# Reading a minibinder's interface with a Vagococcus regulator

The target is a post-transcriptional regulator from Vagococcus, possibly a single domain of it: MTNKLKWREAFLLRHSLKRKLKEFHRAGYLNVVETEMWDYLIEKKWKSSSDKTITEYKNDIKNIVINDFFDYQQLKAQVKNVDSFDFGDIQDLL

The starting design is an 84-residue helical minibinder: SEKEKMEKLKEKILEIAKQKPKSVPEYRAGIYILVSILRRAHPDKPPEVYSKMLNKLLNIYYQPYDSPQEIVDDIVAVIEKILN

The predicted pose of the binder on its target:
């Protein structure tokens, strides 16, 4: 965890994110939410970035692939929420 | 057997649905975890299967339901349809 967007960068990128969110919704992924898209970008795409231009950030948003997004959300949920949802009894399904 | 595994899954989902998810974020986390377990159990399925499953399961929370059993029945039905 090495890079967080400054307030001004997040402000400038907000429109690009909302546009990408609408694109996913129009493709039928109605339950994609903005907070999870920010988490994906900050933690997966941008955590080691330090000197991207605003154009490069906008391109990263534009190029989000839905399957990569969902892969991240599943991994994050397993790491962060194991104690909240005990599926341990069904591990033999694996 | 696959039938035995699915009945075990239904029982566990019902147990969790009665006790745990109180909010939209808690429900979403549970669904993400559930689908990750199913993905590990069925590694030969293409990734878009699980993206479709996630989208359908995440939508269930917003439906009008009279009981946790109805939610579980819909969750299981989605899983069965998509994996078969």
């Amino acid at each position: 965890m090495t890079n967080k967007l400054k307030w001004r960068e997040a402000f400038l990128l907000r429109h690009s994110l909302k546009r990408k969110l609408k694109e996913f919704h129009r493709a039928g992924y109605l339950n994609v939410v903005e907070t999870e898209m920010w988490d994906y970008l900050i933690e997966k795409k941008w955590k080691s970035s330090s000197d991207k231009t605003i154009t490069e950030y906008k391109n990263d948003i534009k190029n989000i692939v839905i399957n990569d997004f969902f892969d991240y959300q599943q991994l994050k949920a397993q790491v962060k929420n194991v104690d909240s949802f005990d599926f341990g009894d069904i591990q033999d399904l694996l | 057997s696959e039938k035995e595994k699915m009945e075990k899954l239904k029982e566990k989902i019902l147990e969790i649905a009665k006790q745990k998810p109180k909010s939209v974020p808690e429900y979403r986390a549970g669904i993400y975890i559930l689908v990750s377990i199913l993905r590990r159990a069925h590694p030969d399925k293409p990734p878009e299967v699980y993206s479709k499953m996630l989208n359908k399961l995440l939508n269930i929370y917003y439906q009008p339901y009279d009981s946790p059993q109805e939610i579980v029945d819909d969750i299981v039905a989605v899983i069965e349809k998509i994996l078969n």

The site on the target includes a loop from G28 to V33, nearby E36, a helical stretch from I66 to N81, and a tail rich in acidic and hydrophobic residues that ends at L94. The structures and binding effects described here are computed predictions, not measurements.

Each variant is built on the best design so far, the template, and compared with it. Mutations are always in the binder.

## 1. R28->L and S51->M

R28, in helix 2, forms a salt bridge with target E36, hydrogen-bonds to the backbone of N31 and rests against V33. S51, in helix 3, hydrogen-bonds to target N67 and touches F70. If we make R28->L and S51->M, do we lose predicted affinity?

Result: Yes, it falls sharply, and the model cannot place the binder reliably. Neither hydrophobic replacement can reproduce the polar bonds, though we cannot apportion the blame.

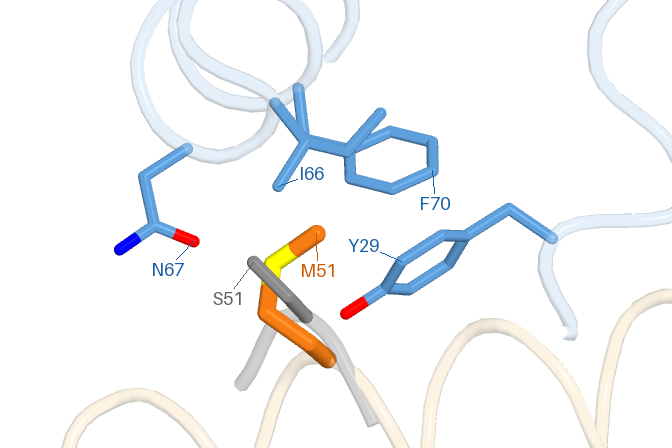
S51->M beside target Y29, I66, N67 and F70, with the old side chain gray, the new one orange and the target blue. Each close-up shows one of several predicted models, with close polar atoms joined by dashes; some don't hold up in repeat predictions, and the text doesn't count them.

## 2. Y32->R

Y32, in helix 2, lies against target E36, F70, Q73 and Q74 and hydrogen-bonds to E36. Would Y32->R be a predicted gain or loss for binding?

Result: A large loss, with no dependable binding pose. Arginine could in principle pair with E36, but it probably cannot fill the space as a flat aromatic ring does.

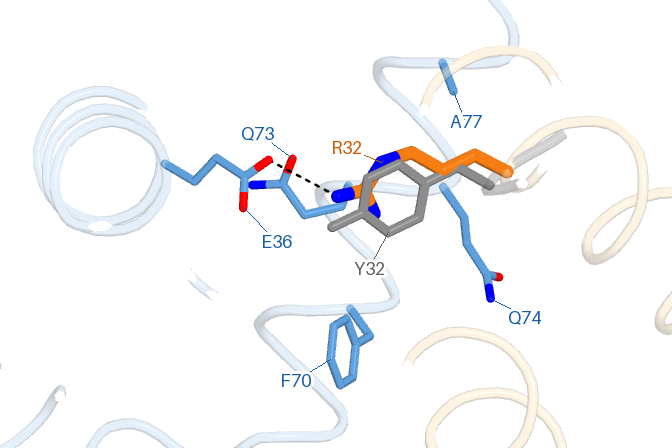
Y32->R among target E36, F70, Q73 and Q74.

## 3. L34->V and V35->H

These helix 2 residues only graze the target, L34 at F87 and V35 at Q74. Should L34->V with V35->H be considered a predicted gain-of-binding variant?

Result: No, it loses binding, and its pose is uncertain. Such light contacts explain little, so the mutations may instead disturb the binder's own packing.

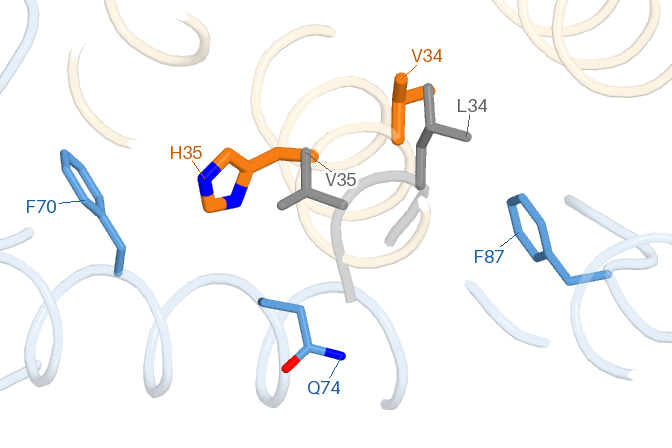
L34->V and V35->H near target F70, Q74 and F87.

## 4. R28->Y

R28 reaches target N31, V33 and E36. How does predicted affinity change with R28->Y alone?

Result: It drops steeply, and no reliable pose emerges. Tyrosine offers bulk and a hydroxyl but no positive charge, so losing the salt bridge to E36 is a likely cause.

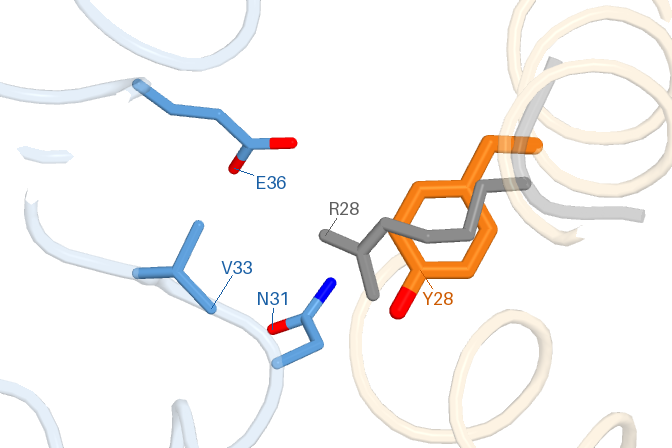
R28->Y beside target N31, V33 and E36.

## 5. N55->D

N55, in helix 3, touches Y29 in the target's loop and hydrogen-bonds to the backbone of G28 and L30. Is N55->D a gain, a loss or neutral for predicted binding?

Result: A large gain, and this variant becomes the template. D55 keeps the contacts with target Y29 and L30, gives up G28, and adds hydrogen bonds to both the backbone and side chain of N31. A carboxylate is a strong acceptor, which probably suits the loop's backbone NH groups. Elsewhere, binder R40 slips off target L94.

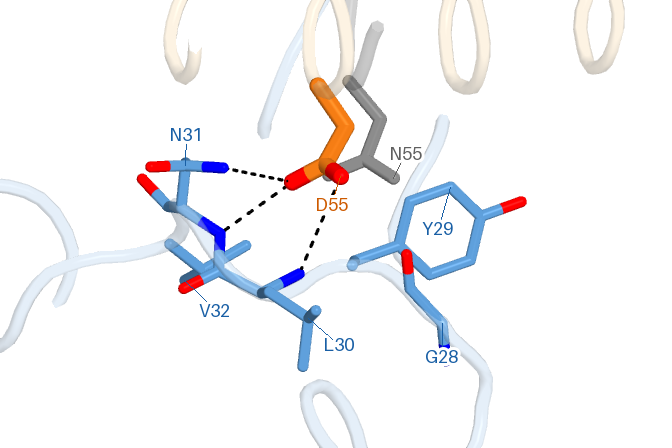
N55->D against the target loop from G28 to V32.

## 6. I33->V and S36->R

In helix 2, I33 nestles against target A77, Q78, F85 and F87, while S36 hydrogen-bonds to Q78 and, through its backbone, to Q74. If we make I33->V and S36->R, is affinity expected to fall?

Result: Yes, by a lot, and the binder has no convincing placement. Valine may underfill a hydrophobic patch, arginine may crowd a tight spot, or both.

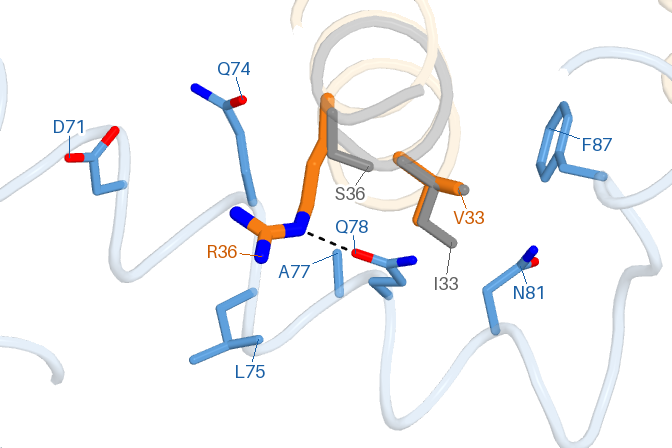
I33->V and S36->R near target Q74, A77, Q78 and F87.

## 7. E11->K and S51->N

E11, in helix 1, has no lasting target contact. S51 now touches target Y29 and F70 and hydrogen-bonds to N67. Would E11->K with S51->N be a gain or a loss in modelled binding?

Result: A gain, and both mutations join the template. N51 has the same partners as serine, K11 has none, and binder L54 loses touch with target Q74, so the contacts do not explain it. Asparagine may fit better, or lysine may complement the acidic tail from a distance.

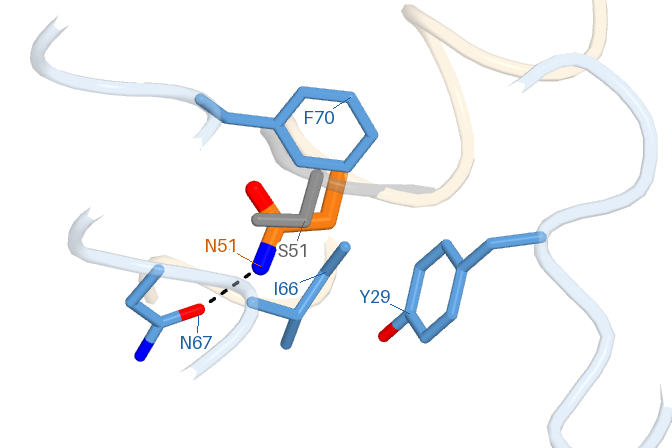
S51->N beside target Y29, I66, N67 and F70.

## 8. Y32->R on the updated template

Y32 still bonds to target E36 and lies against F70, Q73 and Q74. With D55, K11 and N51 in place, should Y32->R be considered a predicted gain-of-binding variant?

Result: No, it loses heavily, again without a trustworthy pose. The improvements elsewhere apparently cannot make up for the tyrosine.

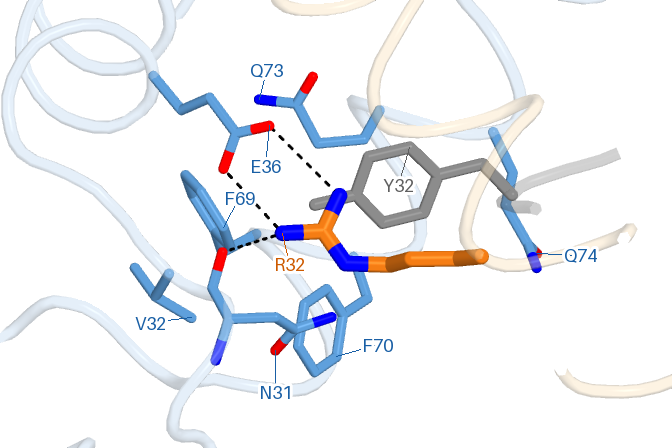
Y32->R among target E36, F69, F70, Q73 and Q74.

## 9. K5->P and Y32->L

K5, in helix 1, touches target L93, and Y32 spans target E36, F70, Q73 and Q74. What happens to predicted affinity with K5->P and Y32->L?

Result: It falls a long way, and the pose is unresolved. Leucine lacks both ring and hydroxyl, consistent with a need for tyrosine here. But proline can disrupt a helix, so either mutation could be responsible.

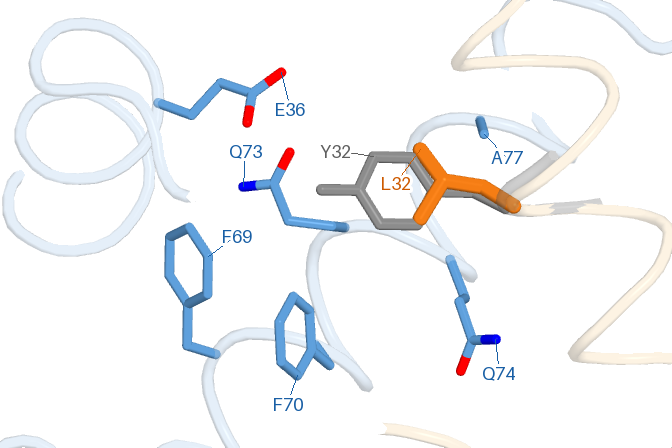
Y32->L among target E36, F70, Q73 and Q74.

## 10. S36->Q and N51->H

S36 hydrogen-bonds to target Q74 and Q78. N51 bonds to target N67 and touches Y29 and F70. Do we label S36->Q with N51->H a predicted gain, loss or neutral?

Result: A large loss. H51 keeps its partners, while Q36 still touches target Q74 but loses both hydrogen bonds. That points toward position 36 needing a small side chain, as variant 6 also suggests, though neither tests it alone.

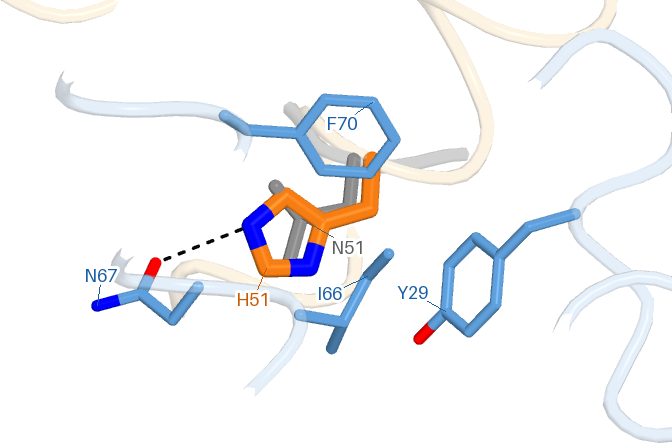
N51->H beside target Y29, I66, N67 and F70.

## 11. K12->L and I33->L

K12, in helix 1, forms a salt bridge with target D89, bonds to the backbone of D86 and touches F87 and I90. I33 contacts target A77, Q78, F85 and F87. If we make K12->L and I33->L, do we lose predicted affinity?

Result: No, we gain it, and both mutations enter the template. L12 touches only target F87, while L33 trades F85 for N81 and I90. New salt bridges link binder K8 to target D92 and binder E26 to target K80, although binder S36 loses its backbone bond to target Q74. The tail seems to resettle around the leucines, but neither can be credited separately.

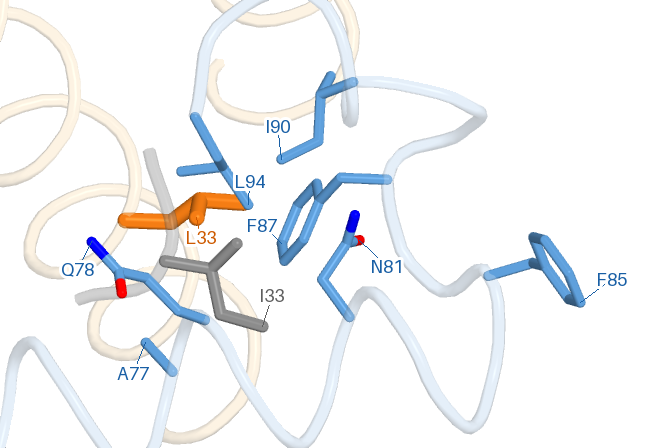
I33->L among target A77, Q78, N81, F85, F87 and I90.

## 12. R28->N and L33->Q

R28 pairs with target E36, and L33 sits among target A77, Q78, N81, F87 and I90. Would R28->N with L33->Q be a computed gain or loss for binding?

Result: A large loss, with no settled pose. Asparagine is short and uncharged, and glutamine brings a polar group into a partly hydrophobic patch. Either could be costly.

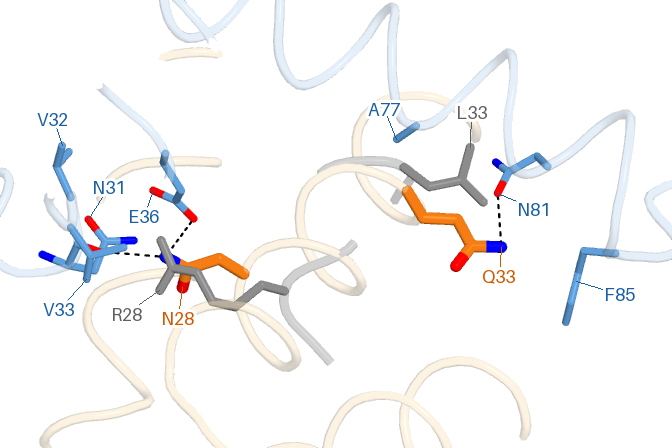
R28->N and L33->Q near target N31, V33, E36, A77 and N81.

## 13. A29->G and N59->G

A29, in helix 2, just brushes target A77 and F87, and N59, in helix 3, brushes target N31. Should A29->G with N59->G be considered a predicted gain-of-binding variant?

Result: No, binding is about neutral, and the template stays. The glycines remain in faint contact with target A77 and N31, suggesting that the original side chains add little.

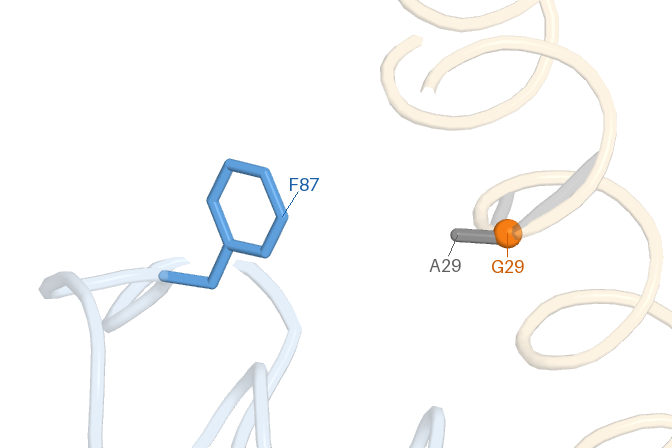
A29->G near target F87.

## 14. E26->M and L58->K

E26, in helix 2, pairs with target K80 but also lies near the like-charged D86. L58, in helix 3, rests on target N31. How does predicted affinity respond to E26->M and L58->K?

Result: It falls sharply, leaving no credible pose. Methionine gives up the salt bridge, and lysine adds a charge near the loop that binder D55 grips. The two effects cannot be separated.

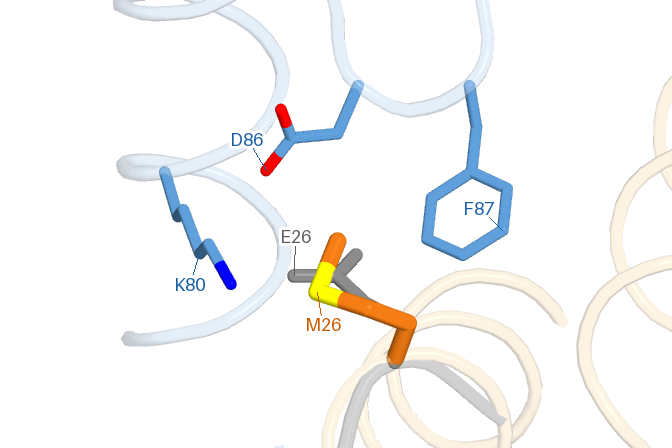
E26->M near target K80, D86 and F87, with the variant laid onto the template's pose.

## 15. R40->K

In this template R40, in helix 2, touches target L94 and hydrogen-bonds to its backbone. Is R40->K a predicted gain, loss or neutral?

Result: Neutral, so the template keeps arginine. K40 makes the same contacts, as is plausible for another long, positive side chain.

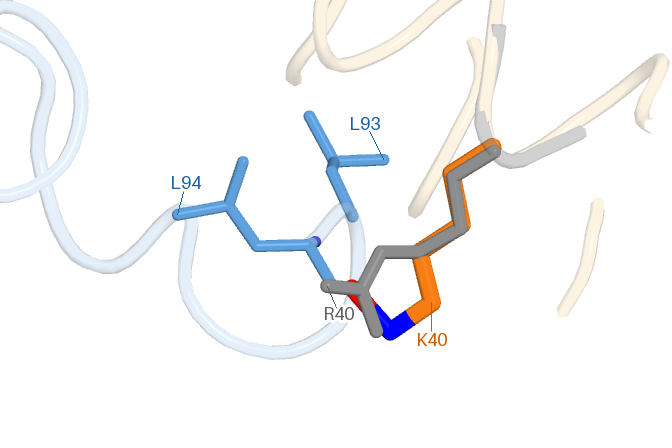
R40->K beside target L93 and L94.

## 16. K5->V and R39->Y

K5 leans on target L93, and R39, in helix 2, forms a salt bridge with target D71. If we make K5->V and R39->Y, does modelled affinity drop?

Result: Yes, it falls. V5 still touches target L93, but Y39 finds no stable partner. The missing salt bridge is the likeliest cause, though other contacts shift too, with binder L33 leaving target A77.

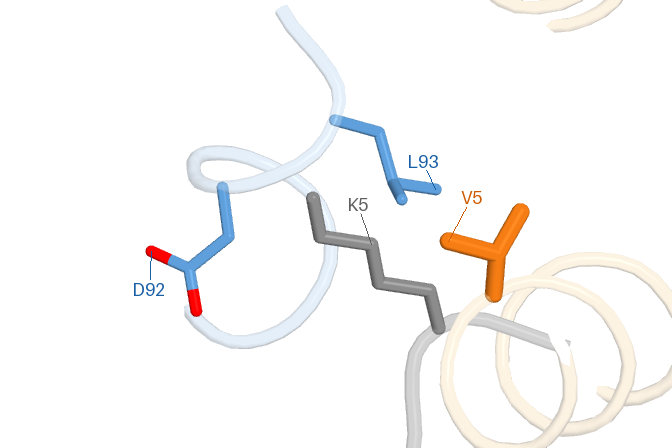
K5->V near target D92 and L93.

## 17. R40->E and L54->T

R40 touches and hydrogen-bonds to target L94, while L54, in helix 3, contacts target F70. Would R40->E with L54->T be a predicted gain or loss for binding?

Result: Neither one, and the template is unchanged. Both new residues touch the same partners, though E40 loses the hydrogen bond. Binder R39 gains a bond to target Q74 as binder Y32 loses contact with it. Position 40 does not appear to need a positive charge.

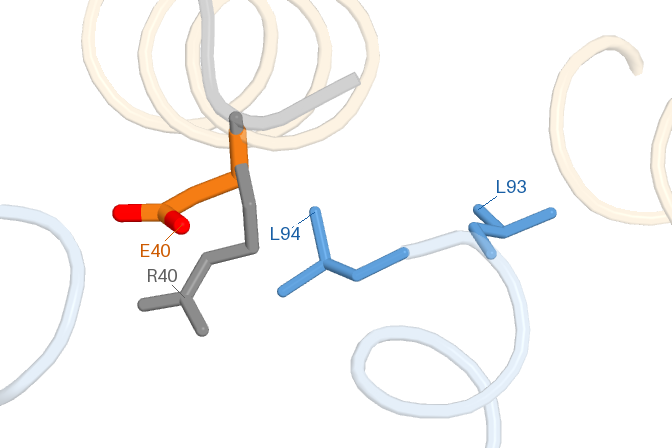
R40->E beside target L93 and L94.

## What this target wants from a binder

The best design is variant 11, which carries E11->K, K12->L, I33->L, S51->N and N55->D. Its interface is modelled with confidence, and it is predicted to bind far better than the start.

Its sequence is: SEKEKMEKLKKLILEIAKQKPKSVPEYRAGIYLLVSILRRAHPDKPPEVYNKMLDKLLNIYYQPYDSPQEIVDDIVAVIEKILN

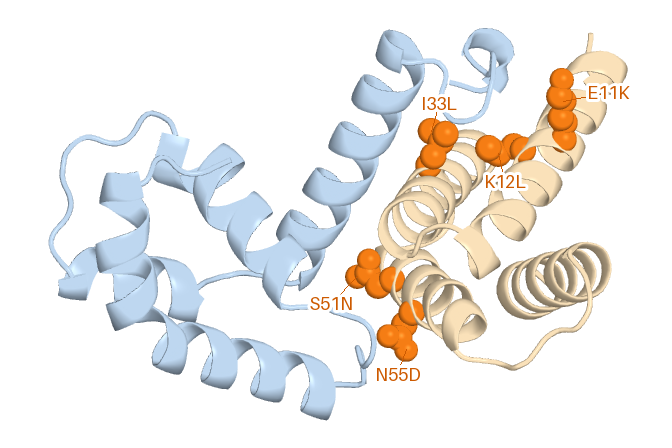
The final complex, with the target pale blue, the binder pale orange and the mutated side chains as orange spheres.

The predictions favor arginine at binder position 28 and tyrosine at 32, both engaging target E36, with the ring also lying against F70. They favor aspartate at 55 to accept hydrogen bonds from the target loop at L30 and N31. These three preferences each have support from single mutations.

Evidence from paired mutations favors leucines at 12 and 33 against target F87, a small serine at 36 for target Q78, asparagine at 51 for target N67, and arginine at 39 for target D71. Positions 29, 40, 54 and 59 tolerate the changes tried.

The changes to avoid, by these predictions, are replacing R28 or Y32 and, less certainly, enlarging S36, making position 33 smaller or polar, or altering the pairs E26 and L58 or L34 and V35.